Antibody variants against an Lrp/AsnC family transcriptional regulator

The binder, an antibody Fv, covers two loops, one face of a helix and the start of a strand on an Lrp/AsnC family transcriptional regulator from the Terrabacteria group. All structures and outcomes here are a model's predictions, not laboratory measurements.

Target sequence: MKAYMFINAMRGQSLALTKAIRVVGGVTGADAITGDYDIVAMVEARDLADLRTTMAGVQAIDGILKTTTCMVLSD

Starting design: VH: EVQLVESGGGLVQPGGSLRLSCAASGFTLTARFIHWVRQAPGKGLEWVGAILPIVGNTNYADSVKGRFTISADTSKNTAYLQMNSLRAEDTAVYYCARLVIPRGNPLLYYWGQGTLVTVSS VL: DIQMTQSPSSLSASVGDRVTITCRASQVIGSYLAWYQQKPGKAPKLLIYAASNLASGVPSRFSGSGSGTDFTLTISSLQPEDFATYYCQQLYIFPYTFGQGTKVEIK

Predicted complex (target, then binder):
């Protein structure tokens, strides 16, 4: 299963936090972006339990102000 | 229980160097911003800088840039403040502090007891 | 850098008085402001975060208000344990600057 995490970061820290998010297990990509969110992370997991573990790992990184997780709908 | 303990303060001559330690317990500092804040005797609080250890990202106040270096040793769960080219105005109690972000709002909640650095001839 | 200006620098008050301390930011910081209490020889203690939220274990006589650039800490009825120095801090962007402090003394 696949999800996107949209993240707001402490001002001026998006690039540092993007690097930190990339080291979390289950994160397959992360980029600093423009718009309403500062960072987007792509998450892949075997099941919902693994997804929750990856989300918790990302959320444990300090400097994250807000996260919104969007599940990818198949078909 | 979250604790931060500073050590390494003392008397040093102008132009000298000193390294402070901030030992963390009750949490792993690897993915946390660790901040240094100082207070000159009888004066207010001054933010010195911060590190995010997992990536080694550092930020400094202009008053210490080029003279102070913040680092961390994650295997020892300890952050460091290396102070070089010390000046009399660097005389202060140095605190380390940990940020928390309740509902997306940063604040410095956990503070150590402080360690005194005296820069004097 | 964002400069934080507290007013007054010191004040004398009696137990039971209403005390008001102001903090002004040199640019808009939203509600990214904290208030701390510090007693001699001690580390600062959080009172208020996000301009108006009372920290856990802080008495309800403390309150904060404001947003943008102008902020206020109020002590509704001063108690003996409230004689201390108070600091605001902006947490909008590094460097996380403090106000110069307000010392509240016994009249």

On the target, one loop carries Met10, Arg11 and Gln13, and the helix presents Ala16, Leu17, Lys19, Ala20 and Val23. The other loop, Ile61 to Ile64, runs between helical Ala60 and Leu65 in the strand. Numbering is sequential along each chain, and binder residues are marked heavy-chain or light-chain. Each variant is made from, and compared with, the current lead, which is initially the starting design.

Variant 1. What does light-chain Y92W do in CDR-L3, where the tyrosine packs against target Arg11 and hydrogen-bonds to it? Prediction: the variant ranks about the same, and the current lead stays. Tryptophan keeps the packing without the hydrogen bond, which suggests that this bond is dispensable.

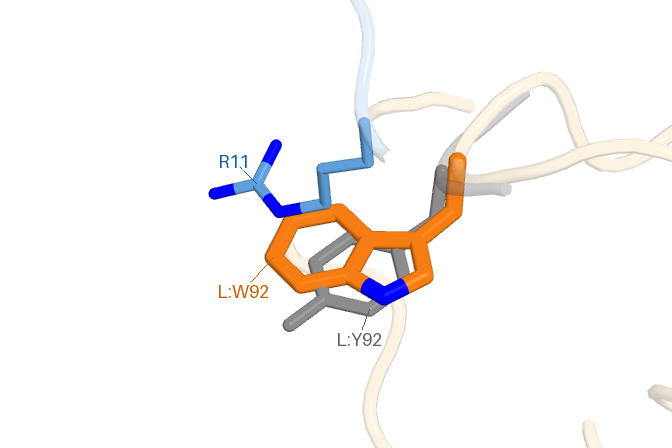
Light-chain Y92W beside Arg11, with the old side chain gray, the new one orange and target residues blue. Each close-up shows one of several predicted models, with close polar atoms joined by dashes; the discussion ignores those that don't recur across predictions.

Variant 2. What follows from heavy-chain G56D, at a CDR-H2 glycine with no consistent target contact? Prediction: it ranks better and becomes the current lead. The aspartate makes no consistent contact either, and heavy-chain Asn57 loses its hydrogen bond to target Gln13. The contacts do not explain the gain.

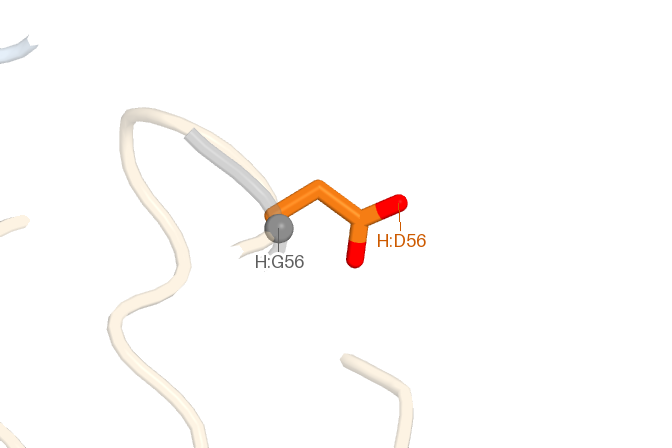
Heavy-chain G56D, with no target residue close enough to be drawn.

Variant 3. How do heavy-chain F33L, N59K and P106Y fare together? Phe33 in CDR-H1 packs against target Met10, Gln13, Leu17, Asp62 and Gly63, with a backbone hydrogen bond to Asp62. Asn59 grazes target Gln13, and Pro106 rests on target Leu65. Prediction: the calculation strongly disfavors the set. Heavy-chain Leu33 keeps only the Asp62 contacts, Lys59 remains peripheral and Tyr106 trades Leu65 for Met10, which heavy-chain Leu99 no longer touches. Lost packing probably outweighs a new salt bridge from heavy-chain Arg32 to Asp62.

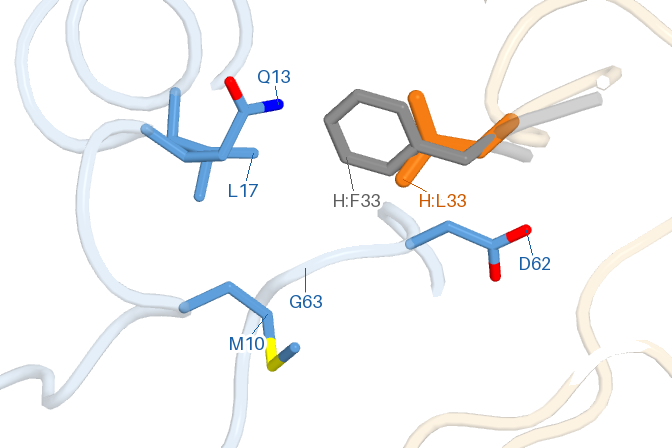
Heavy-chain F33L with target Met10, Gln13, Leu17, Asp62 and Gly63.

Variant 4. What about heavy-chain A31S and F33D with light-chain F94A? Ala31 packs on target Ile61 and bonds backbone to backbone with Asp62, while both phenylalanines cover target Met10 and Gln13. Prediction: this variant is far less likely to bind, by the model. Heavy-chain Ser31 adds a hydrogen bond to the target Ala60 backbone, but heavy-chain Asp33 touches only Asp62 and light-chain Ala94 loses contact. The new polar contacts apparently cannot make up for uncovering the greasy methionine.

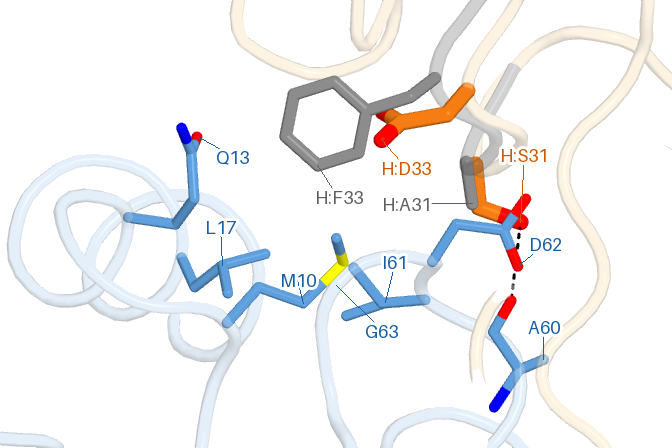
Heavy-chain F33D and A31S with target Met10, Gln13, Leu17 and Ala60 to Gly63.

Variant 5. How does the model treat heavy-chain A31V and F33R with light-chain A55Q? Ala31 and Phe33 sit against the target's Asp62 loop, while Ala55 in CDR-L2 has no consistent contact. Prediction: the combination ranks worse. Heavy-chain Val31 also reaches target Ala60, heavy-chain Arg33 hydrogen-bonds to Gln13 and Asp62, and light-chain Gln55 stays clear. Neither heavy-chain Arg33 nor light-chain Phe94 packs on Met10, so polar bonds again seem a poor exchange for aromatic packing.

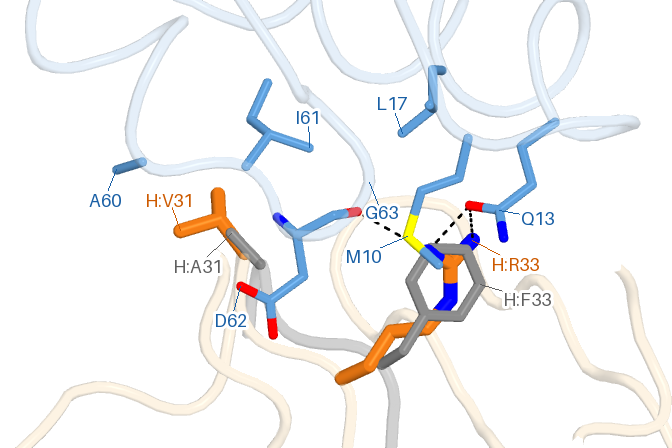
Heavy-chain F33R and A31V with target Met10, Gln13, Leu17 and Ala60 to Gly63.

Variant 6. What happens with heavy-chain L99Y plus light-chain Y32F and F94Y? Leu99 in CDR-H3 and Phe94 both pack on target Met10, and Tyr32 only brushes target Leu65. Prediction: the replacements are expected to destabilize the complex greatly. The model cannot place the binder reliably. Larger, hydroxyl-bearing side chains may crowd Met10, but no single replacement can be blamed.

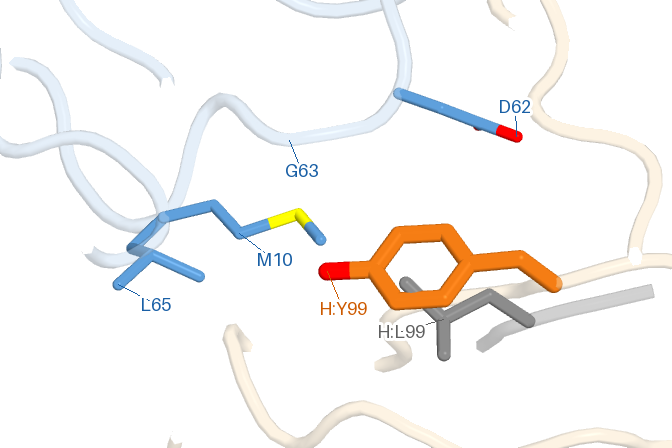
Heavy-chain L99Y with target Met10, Asp62, Gly63 and Leu65.

Variant 7. What is the effect of heavy-chain N59F alone, where the asparagine lies at the fringe of target Gln13? Prediction: it ranks far worse. No dependable binding arrangement emerges. A bulky ring may not fit this polar edge, or may disturb neighboring binder loops.

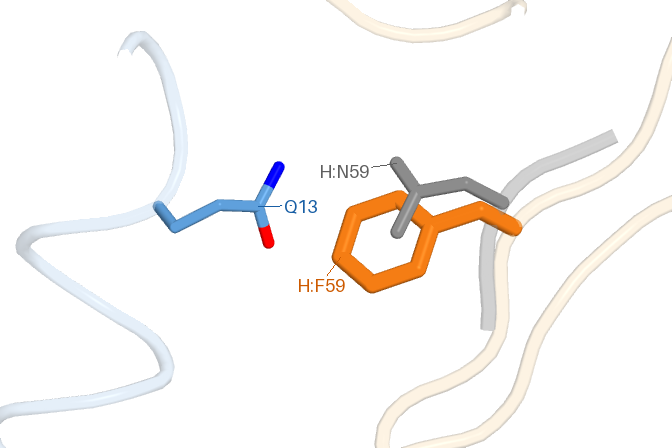
Heavy-chain N59F beside target Gln13.

Variant 8. What comes of heavy-chain L99S with light-chain Y96F, when both original residues pack on target Met10? Prediction: the calculation favors the pair, which becomes the current lead. Heavy-chain Ser99 hydrogen-bonds to target Asp62, and light-chain Phe96 stays on Met10. Heavy-chain Ile101 gains packing on Asp62, while heavy-chain Phe33 loses Leu17 and Gly63. The new bond could help, as could removing a hydroxyl near the methionine; their shares are unknown.

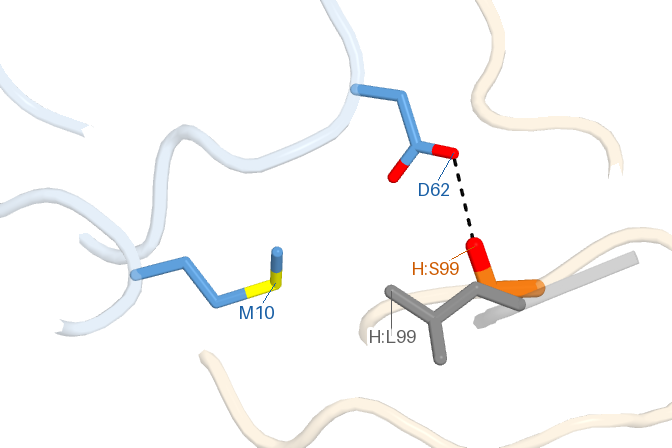
Heavy-chain L99S with target Met10 and Asp62.

Variant 9. How do heavy-chain L52V and G104F perform? Leu52 in CDR-H2 lightly touches target Leu17 and Ala20, and Gly104 in CDR-H3 skims target Leu65. Prediction: binding is much less likely, by the model. The binder's placement becomes uncertain. The shorter, branched valine could alter CDR-H2, or CDR-H3 could need glycine's flexibility.

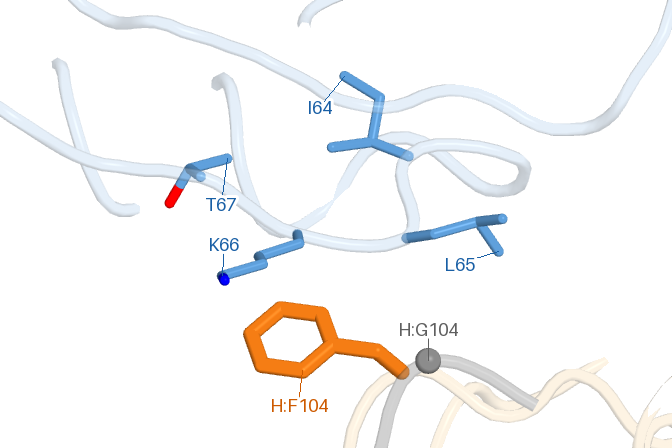
Heavy-chain G104F with target Ile64, Leu65, Lys66 and Thr67.

Variant 10. What does light-chain Y92E do in place of the tyrosine that packs on and hydrogen-bonds to target Arg11? Prediction: the ranking is essentially unchanged, so the current lead stays. Glutamate packs on Arg11 and forms a salt bridge with it. The cost of stripping water from both charges may offset their attraction.

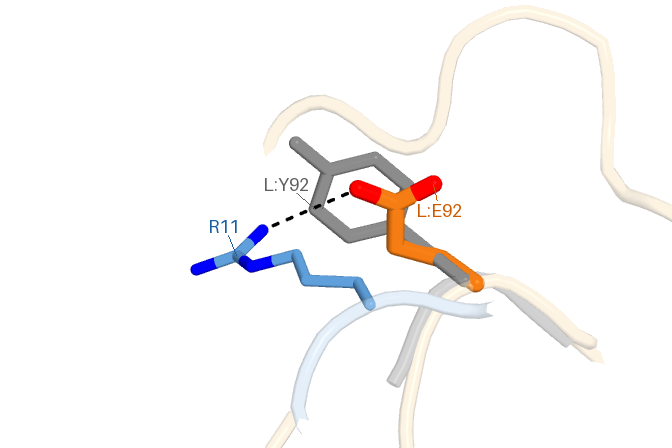
Light-chain Y92E beside target Arg11.

Variant 11. What if heavy-chain S99P and G104T join light-chain Y92L? Ser99 bonds to target Asp62, Gly104 skims target Leu65 and Tyr92 holds target Arg11. Prediction: the calculation heavily disfavors this variant. It yields no reliable arrangement to inspect. Since light-chain position 92 accepts other side chains, distortion of CDR-H3 by proline or threonine is a plausible cause, though unproven.

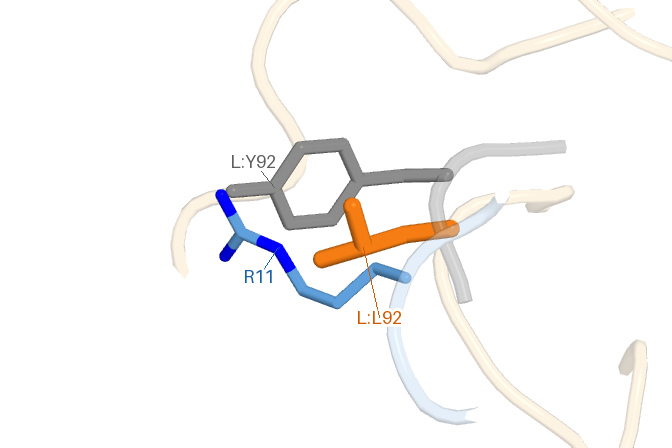
Light-chain Y92L beside target Arg11.

Variant 12. How do heavy-chain I54V and N57S affect the contact with the target helix? Ile54 packs on target Ala20 and Val23, and Asn57 on target Ala16. Prediction: the variant ranks level with the current lead and is not kept. Heavy-chain Val54 retains only Ala20, while Ser57 just brushes Gln13 and Ala16. This edge appears to tolerate modest trimming.

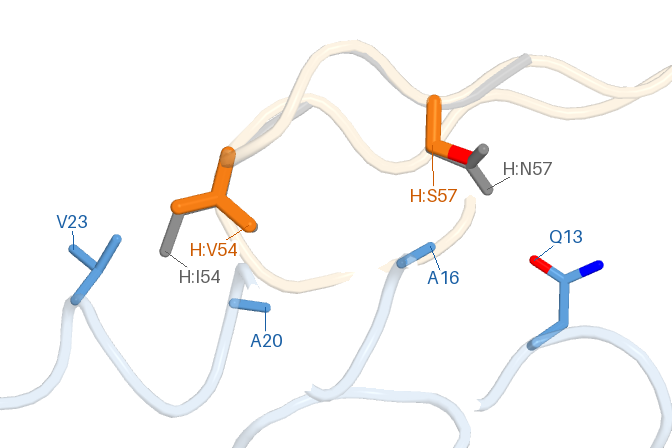
Heavy-chain I54V and N57S with target Gln13, Ala16, Ala20 and Val23.

Variant 13. What results from heavy-chain F33V and V55P with light-chain I93V? Phe33 spans target Met10, Gln13 and Asp62, Val55 rests on target Lys19 and Ala20, and Ile93 lies against target Arg11. Prediction: a large destabilization of the complex is computed. The model finds no convincing placement. Losing the central ring may be responsible, although proline could also reshape CDR-H2.

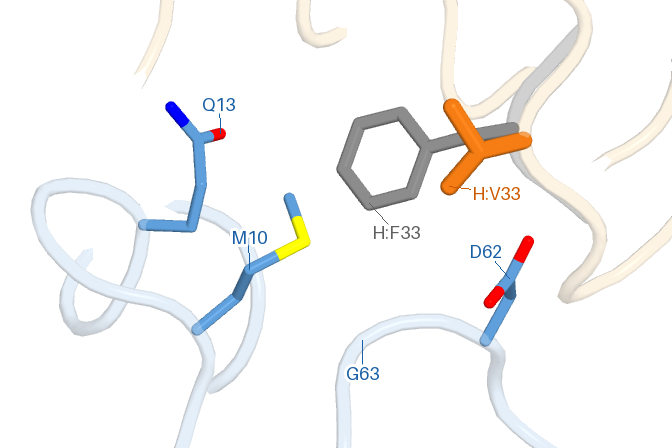
Heavy-chain F33V, laid onto the earlier design's pose, with target Met10, Gln13, Asp62 and Gly63.

Variant 14. How about heavy-chain F33Y and S99A, where Phe33 spans both target loops and Ser99 hydrogen-bonds to target Asp62? Prediction: the pair ranks worse. Heavy-chain Tyr33 preserves the packing and adds a hydrogen bond to target Gln13, whereas Ala99 hardly reaches Asp62. The cost could come from losing the serine's bond or from accommodating the tyrosine's hydroxyl.

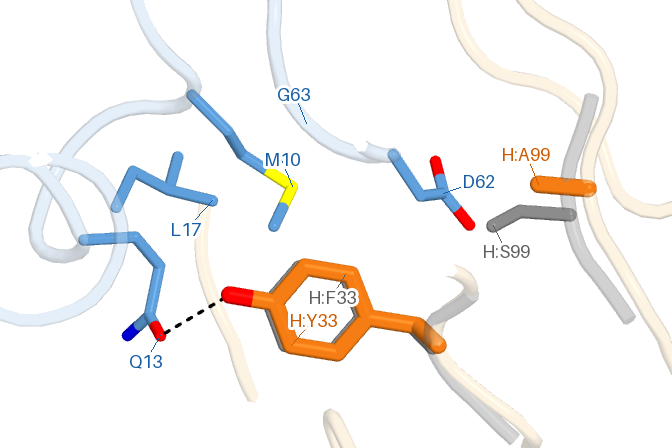
Heavy-chain F33Y and S99A with target Met10, Gln13, Leu17, Asp62 and Gly63.

Variant 15. What do heavy-chain R32Q, N57S and S99D do together? Arg32 bonds to the target Ala60 backbone and packs on Asp62, Asn57 rests on target Ala16, and Ser99 bonds to Asp62. Prediction: the variant is more likely to bind, by the model, and becomes the current lead. Heavy-chain Gln32 keeps the arginine's contacts, Ser57 barely reaches the target, and Ile101 loses its packing on Asp62. Heavy-chain Asp99 puts a negative charge near Asp62, which would normally repel. These contacts leave the improvement unexplained.

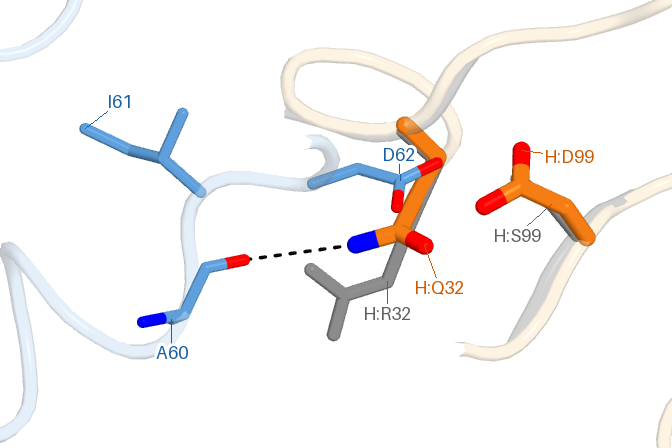
Heavy-chain R32Q and S99D with target Ala60, Ile61 and Asp62.

Variant 16. What follows from heavy-chain I101Q with light-chain I93H and F94M? Ile101 packs on target Gly63 and Leu65, Ile93 on target Arg11, and Phe94 on target Met10 and Gln13. Prediction: the set ranks much worse. Heavy-chain Gln101 still touches Leu65 and hydrogen-bonds to Asp62 and the Gly63 backbone. Light-chain His93 stays on Arg11, but Met94 only grazes Met10 and Gln13. Reduced hydrophobic packing probably costs more than the new bonds return.

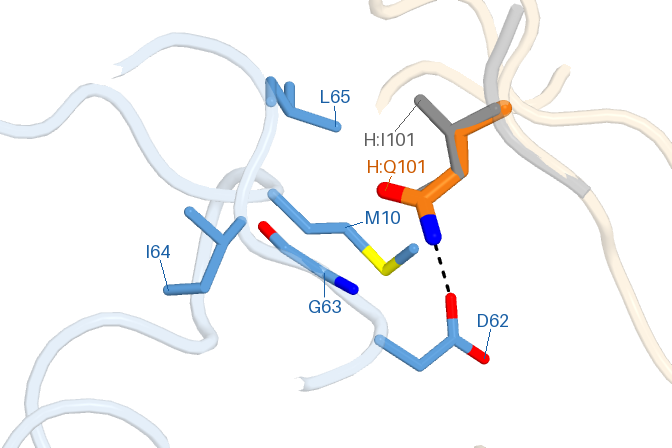
Heavy-chain I101Q with target Met10 and Asp62 to Leu65.

Variant 17. What does heavy-chain L52A do alone, given that the leucine makes only slight contact with target Leu17? Prediction: it is expected to destabilize the complex severely. The binder no longer has a well-defined placement. The leucine may fill space or support nearby binder residues, which would also fit the result of variant 9.

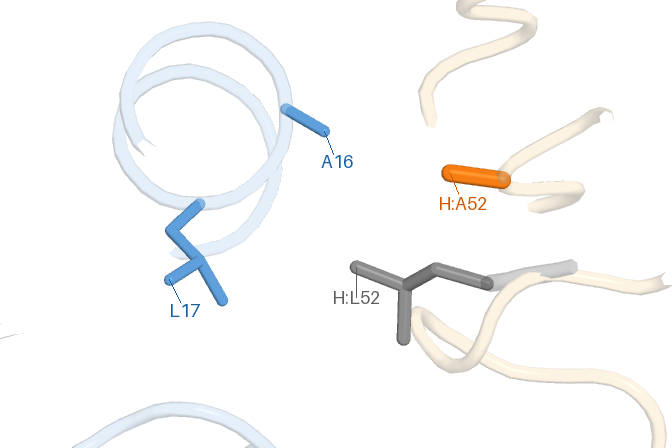
Heavy-chain L52A with target Ala16 and Leu17.

Variant 18. How do heavy-chain D99R and G104Y fare with light-chain I93D? Asp99 sits near target Asp62, Gly104 skims target Leu65, and Ile93 packs on target Arg11. Prediction: the calculation strongly disfavors the combination. Heavy-chain Arg99 forms a salt bridge with Asp62 and packs on Met10, heavy-chain Tyr104 makes no consistent contact, and light-chain Asp93 stays against Arg11. The contacts offer little explanation; bulk at heavy-chain position 99 or the loss of glycine may matter.

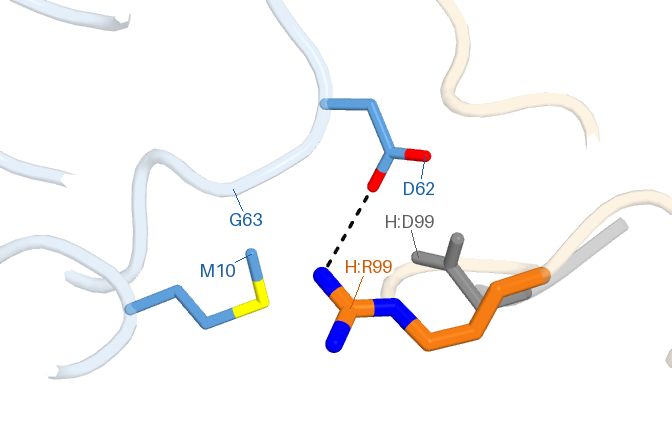
Heavy-chain D99R with target Met10, Asp62 and Gly63.

The best design overall is variant 15, which ranks far better than the start and has a confidently predicted interface. It carries heavy-chain R32Q, G56D, N57S and L99D (by way of serine), and light-chain Y96F.

Final design: VH: EVQLVESGGGLVQPGGSLRLSCAASGFTLTAQFIHWVRQAPGKGLEWVGAILPIVDSTNYADSVKGRFTISADTSKNTAYLQMNSLRAEDTAVYYCARDVIPRGNPLLYYWGQGTLVTVSS VL: DIQMTQSPSSLSASVGDRVTITCRASQVIGSYLAWYQQKPGKAPKLLIYAASNLASGVPSRFSGSGSGTDFTLTISSLQPEDFATYYCQQLYIFPFTFGQGTKVEIK

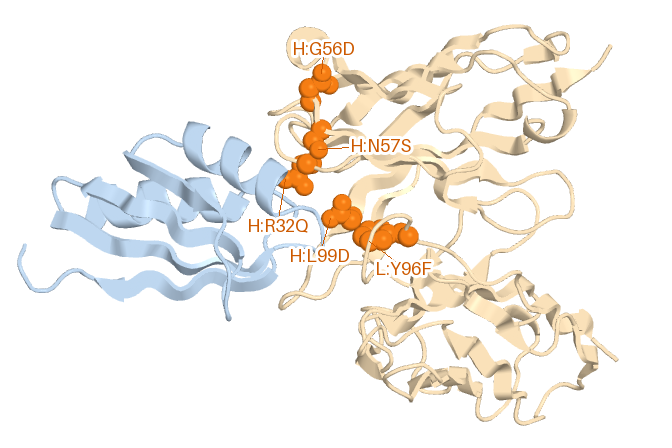
The whole final complex, with the target pale blue, the binder pale orange and side chains that differ from the start as orange spheres.

Against this target, the predictions favor hydrophobic cover for Met10, supplied by heavy-chain Phe33 and light-chain Phe94 and Phe96. Heavy-chain Ala31, Gln32 and Phe33 hold the target's Ala60 to Gly63 stretch through packing and backbone hydrogen bonds. Nonpolar heavy-chain Ile101 and Pro106 cover target Leu65, and heavy-chain Ile54 and Val55 meet the helix. Light-chain position 92 accepts tyrosine, tryptophan or glutamate against target Arg11.

The favored designs also have aspartate at heavy-chain position 56 and a small polar or acidic residue at heavy-chain position 99, although the latter is never tested alone. The clearest things to avoid are shrinking heavy-chain Leu52 and putting a bulky ring at heavy-chain position 59. Every variant that replaces heavy-chain Phe33 or Gly104, or light-chain Phe94, is also disfavored, though always alongside other replacements. Above all, the predictions discourage giving up packing around Met10 in exchange for extra hydrogen bonds or salt bridges.